The target was an EF-hand domain-containing protein from Physalacriaceae.

Target sequence: MPARLLDEEGDITPEFEAALRVMFAKYASPSSNTLSRAQIQQYFLDTNGVPSPDSEIDEIMEFMDIDEDTGNLTFGGFMQIYQLQTENDEAETWKDLEKHGYNRDLQQN

Starting nanobody, numbered sequentially along the chain: QVQLVESGGGSVQAGGSLRLSCAASGSLSSFGGLAWFRQAPGKGREGVAVIFSSILYSDAVKGRFTISQDNAKNTLYLQMNSLKPEDTAMYYCAARKRKSDSDGNSWLFRFDYWGQGTQVTVSS

Nothing here was measured experimentally; all structures and binding effects are computational predictions.

## Step 1: Positions 108 and 109

Leu108 to Phe with Phe109 to Leu, in the binder's CDR3, amounted to a large predicted setback. Both original residues had hydrogen-bonded through their backbones to target Glu56. Leu108 had rested on target Ile81 and Leu84, and Phe109 against Glu56, Glu59, Ile60, Phe63 and Met64. The swap left no reliable binding pose, suggesting that shape mattered as well as hydrophobicity. The starting design remained the template for further mutation.

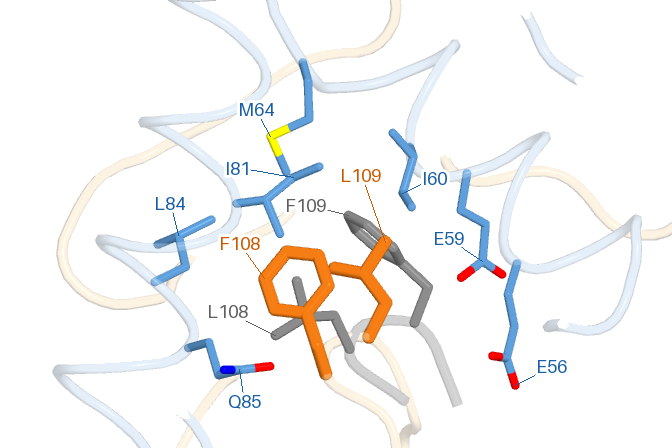
Leu108 to Phe and Phe109 to Leu near target Glu56, Ile60 and Leu84, with old side chains gray, new ones orange and target residues blue. Only one of the repeated predictions is pictured each time, with dashes for its possible hydrogen bonds; the description keeps to bonds found in a majority of the models.

## Step 2: Positions 54 and 107

Checked in silico, Ser54 to Arg with Trp107 to Tyr looked like an upgrade. In CDR2, Ser54 had only grazed target Leu84. Arginine lay against target Gln83 and Leu84, hydrogen-bonded to Gln83 and the Gly10 backbone, and formed a salt bridge with Glu87. In CDR3, tyrosine kept tryptophan's contacts with target Pro53 and Glu56 but gave up Phe44, Pro51 and Ser52. Binder Phe37 also gained contact with target Glu59. Arginine's reach and charge offered a plausible explanation, although neither mutation was tested alone. Both entered the template.

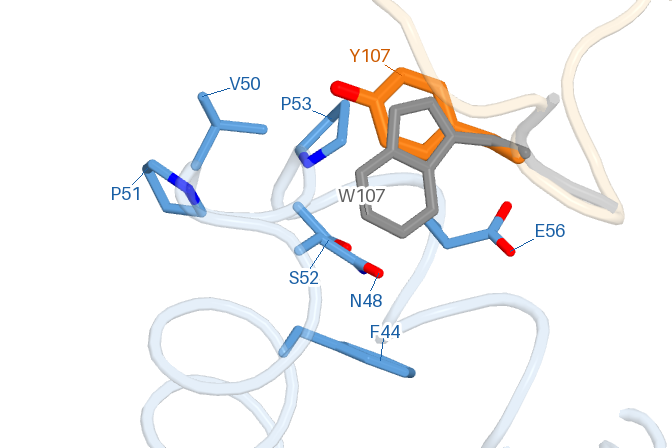
Trp107 to Tyr beside target Phe44, Pro53 and Glu56.

## Step 3: Positions 54 and 59

With Arg54 to Ser and Asp59 to Thr, the binder was predicted to bind far less avidly. Serine lost arginine's hydrogen bonds and salt bridge, while CDR2 position 59 stayed at the fringe of target Glu62. The shortened side chain at 54 was thus the likelier cause.

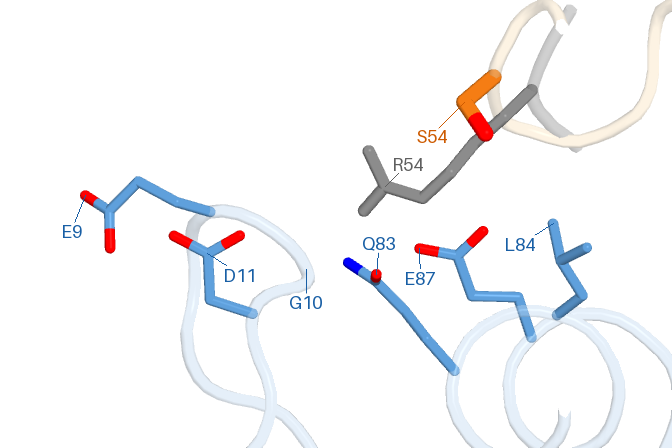
Arg54 to Ser beside target Gly10, Gln83 and Glu87.

## Step 4: Positions 52 and 54

Phe52 to Leu with Arg54 to Asn ranked far below the template in predicted binding. Leucine preserved the CDR2 contact with target Leu84, and binder Leu108 gained one with target Gln85. Asparagine, polar but short and uncharged, only brushed target Gln83 and Leu84, apparently unable to replace arginine's bonds.

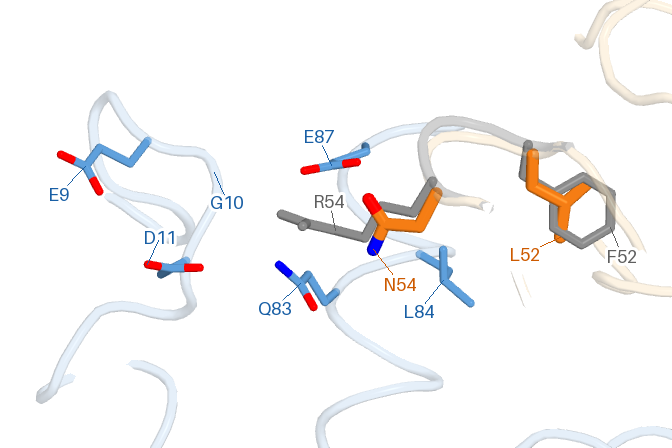
Phe52 to Leu and Arg54 to Asn near target Gln83, Leu84 and Glu87.

## Step 5: Positions 54 and 110

The predicted result of Arg54 to Pro with Arg110 to Tyr was a setback. Proline retained packing against target Leu84 but none of the polar bonds, and CDR3 position 110 remained marginal to target Glu56. The retained packing may have softened the loss.

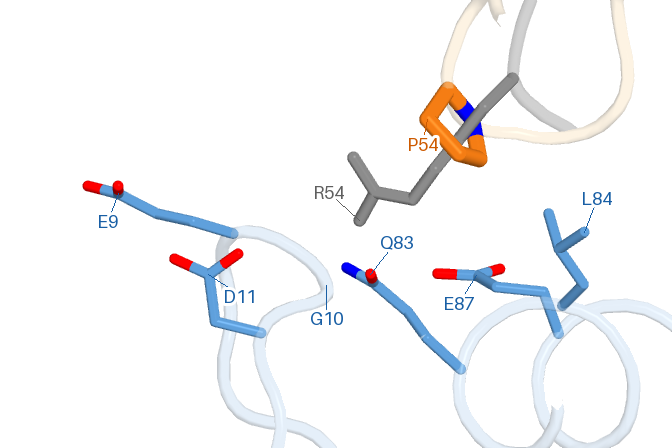
Arg54 to Pro near target Gln83, Leu84 and Glu87.

## Step 6: Positions 56 and 57

In silico, Leu56 to Tyr with Tyr57 to Trp looked like a severe downgrade. Tyr56 added target Met64 to leucine's contact with Phe63, while Trp57 stayed peripheral, skimming target Glu62 and Phe63. Elsewhere, binder Leu108 gained target Gln85, but binder Arg54 and Tyr107 lost their packing against target Leu84 and Glu56, respectively. The bulkier CDR2 pair may have unsettled the wider fit.

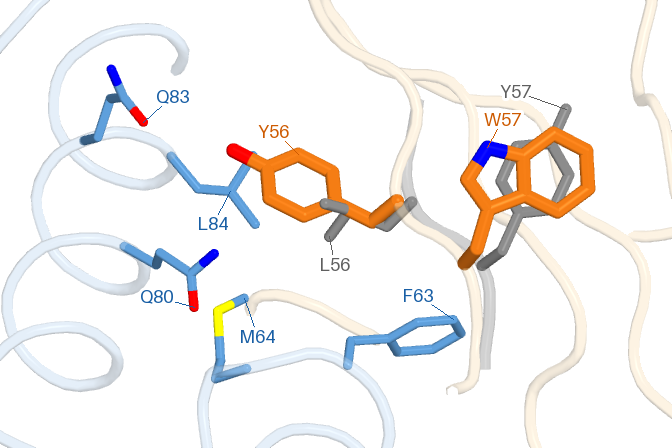
Leu56 to Tyr and Tyr57 to Trp near target Phe63 and Met64.

## Step 7: Positions 54 and 109

With Arg54 to Ser and Phe109 to Leu, the binder was expected to hold the target far more weakly. No dependable pose emerged, so new contacts could not be assigned. The pair removed both arginine's link to target Glu87 and the aromatic ring beside target Ile60, Phe63 and Met64, and either loss could have contributed.

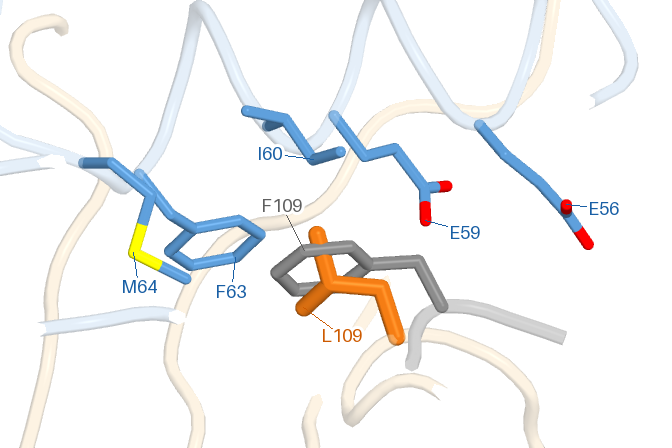
Phe109 to Leu beside target Ile60, Phe63 and Met64.

## Step 8: Positions 59 and 109

Asp59 to Glu with Phe109 to Trp placed the binder far below the template in the predictions. Asp59 had scarcely met target Glu62, whereas Phe109 had been closely surrounded by target residues. The variant could not be placed with confidence, perhaps because the larger indole did not fit phenylalanine's site.

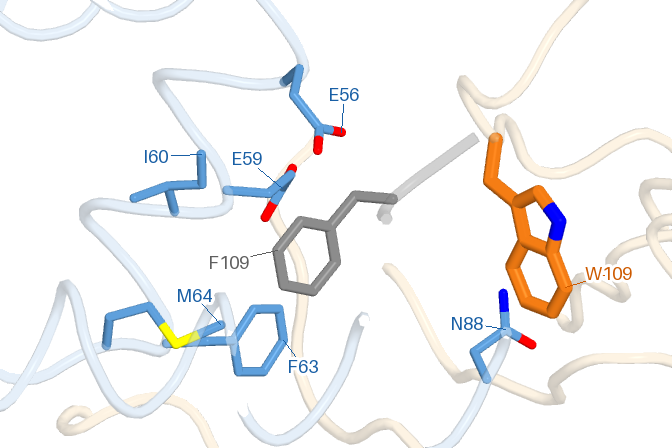
Phe109 to Trp, laid onto the template's pose, near target Ile60, Phe63 and Met64.

## Step 9: Positions 54 and 55

Arg54 to Thr with Ile55 to Thr was, in sum, a major computed setback. Thr54 kept only a glancing contact with target Leu84, and binder Phe37 lost its packing against target Glu59. Position 55 made no lasting target contact in either form, again pointing toward the loss of arginine's bonds.

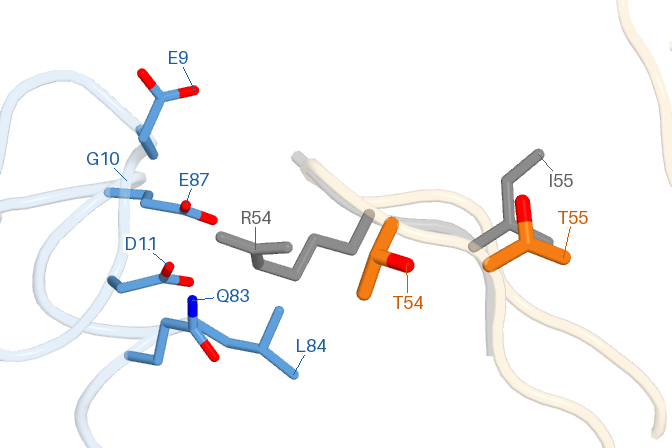
Arg54 to Thr and Ile55 to Thr with target Gln83, Leu84 and Glu87.

## Step 10: Positions 54 and 107

When modelled, Arg54 to Tyr with Tyr107 to Glu appeared to be a downgrade. Like proline, Tyr54 lay against target Leu84 without the polar bonds. Glu107 still contacted target Pro53 and Glu56, but placing one carboxylate near another may have carried a cost.

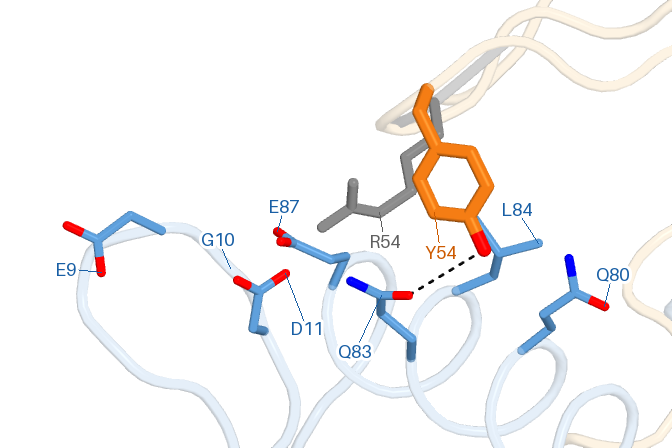
Arg54 to Tyr near target Gln83, Leu84 and Glu87.

## Step 11: Positions 56 and 109

With Leu56 to Met and Phe109 to Leu, much weaker binding was predicted. Both original residues had leaned on target Phe63, and their replacements, though hydrophobic, yielded no trustworthy pose. Leucine at 109 had now given this result with three different partner mutations, implicating the missing ring.

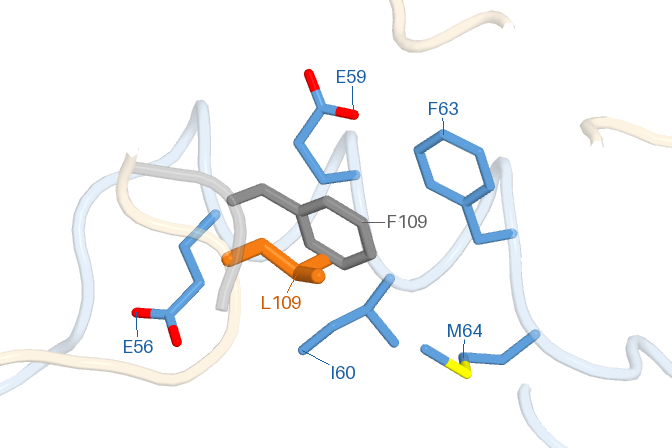
Phe109 to Leu among target Glu56, Ile60 and Phe63.

## Step 12: Positions 53 and 105

Ser53 to Arg with Asn105 to Arg ranked alongside the template as a predicted binder. In CDR3, Asn105 had made no stable target contact, whereas arginine formed a salt bridge with target Glu92. Arg53 still touched target Glu87 but lost serine's hydrogen bond to it, and binder Arg54 lost its bond to target Gly10. Gains and losses may have cancelled, and the step 2 template stood.

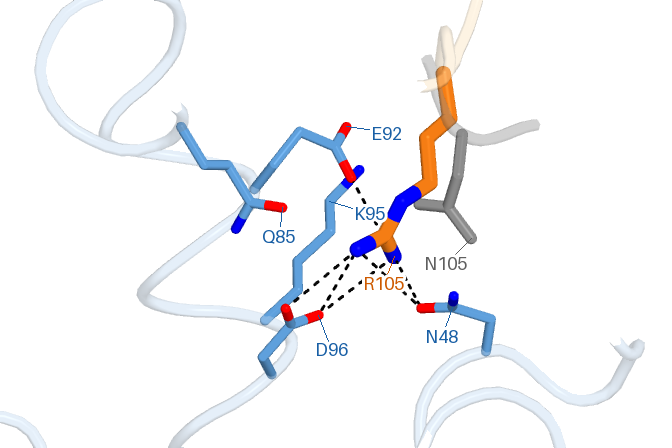
Asn105 to Arg near target Asn48, Glu92 and Asp96.

## Step 13: Positions 32 and 109

Gly32 to Lys with Phe109 to His came out as a large predicted setback. Gly32, in CDR1, had made no steady contact with the target, and the variant had no credible pose. Histidine is aromatic, but smaller and more polar than phenylalanine, and probably suited target Ile60, Phe63 and Met64 poorly.

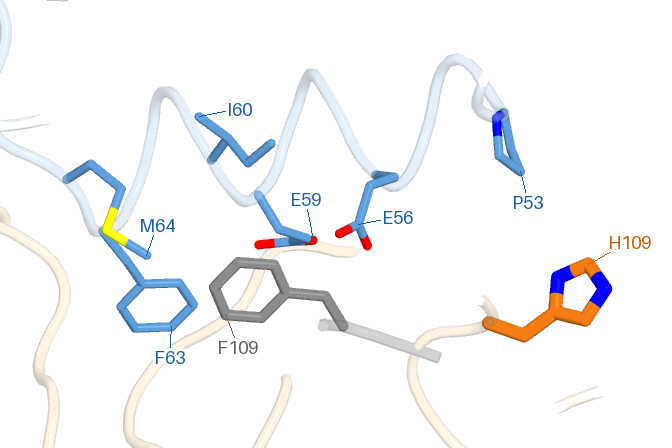
Phe109 to His, laid onto the template's pose, near target Ile60, Phe63 and Met64.

## Step 14: Positions 32 and 105

Checked computationally, Gly32 to Ala with Asn105 to Arg looked like an upgrade. Neither original residue had steadily engaged the target. Ala32 lightly touched target Asn88, while Arg105 hydrogen-bonded to target Asn48 and Gln85 and formed salt bridges with Glu92 and Asp96. Binder Lys99 also gained a salt bridge to target Glu92. Matching this acidic patch with positive charge probably helped, but Arg105 had made fewer bonds in step 12, so its partner mutation may also have mattered. Both mutations joined the template.

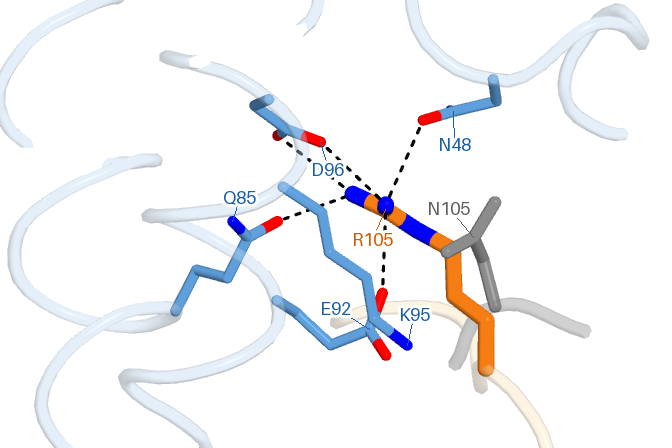
Asn105 to Arg with target Asn48, Gln85, Glu92 and Asp96.

## Step 15: Positions 99 and 106

With Lys99 to Pro and Ser106 to Asn, both in CDR3, the binder was expected to bind much as before. Proline gave up salt bridges to target Asp89 and Glu92 but nestled against Asn88 and Asp89. Asn106 grazed target Asp89 and Glu92, where serine had made no lasting contact. Either lysine's bridges were worth little or the new contacts compensated. The template was unchanged.

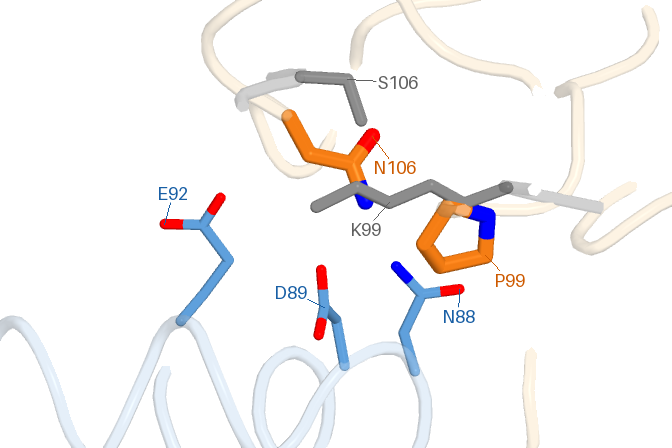
Lys99 to Pro and Ser106 to Asn near target Asn88, Asp89 and Glu92.

## Step 16: Positions 96 and 100

Arg96 to Lys with Ser100 to Lys ranked about level with the template in predicted binding. In either form, CDR3 position 96 only skimmed target Asn88, and position 100 had no steady target partner. Binder Lys99 lost its bridge to target Glu92 at little apparent cost. Neither mutation was kept.

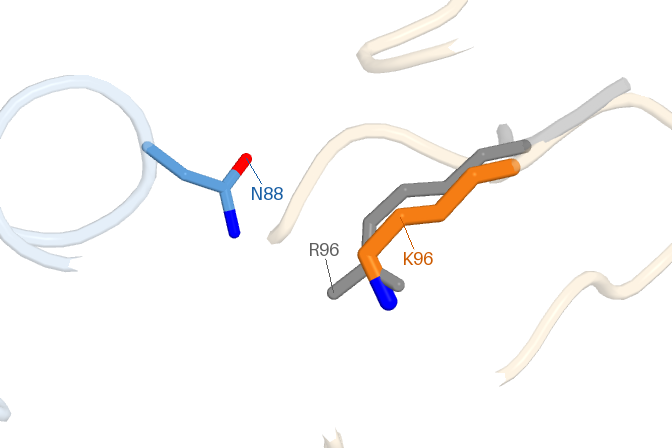
Arg96 to Lys near target Asn88.

## What the predictions favored

The best design came from step 14. It carried Gly32 to Ala, Ser54 to Arg, Asn105 to Arg and Trp107 to Tyr, had a confidently modelled interface, and was predicted to bind far better than the start.

Final sequence: QVQLVESGGGSVQAGGSLRLSCAASGSLSSFAGLAWFRQAPGKGREGVAVIFSRILYSDAVKGRFTISQDNAKNTLYLQMNSLKPEDTAMYYCAARKRKSDSDGRSYLFRFDYWGQGTQVTVSS

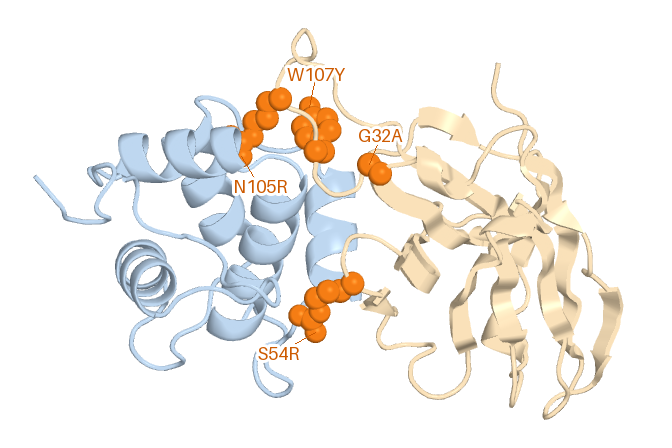
The whole final complex, with the target pale blue, the binder pale orange and side chains that differ from the start as orange spheres.

The predictions favored a closely fitted hydrophobic center: binder Phe109 against target Ile60, Phe63 and Met64, binder Val50 and Leu56 on target Phe63, and binder Phe52 and Leu108 on target Leu84. Hydrogen bonds ran from the binder backbone at 108 and 109 to target Glu56 and at Gly47 to target Glu59, and from binder Ser53 to target Glu87.

Around that center, they favored long, positive hydrogen-bond donors: Arg54, introduced with Tyr107, and Arg105, introduced with Ala32. Arg105 faced target Glu92 and Asp96. Every variant replacing Arg54 fared worse, although the final model retained only its hydrogen bond to target Gln83.

Mutations always came in pairs, so individual effects remained inferences. Within that limit, the predictions argued against leucine, tryptophan or histidine at binder position 109, uncharged residues at 54, and enlarging 56 and 57 together. Extra positive charge without a target partner, as at 100, brought no evident benefit.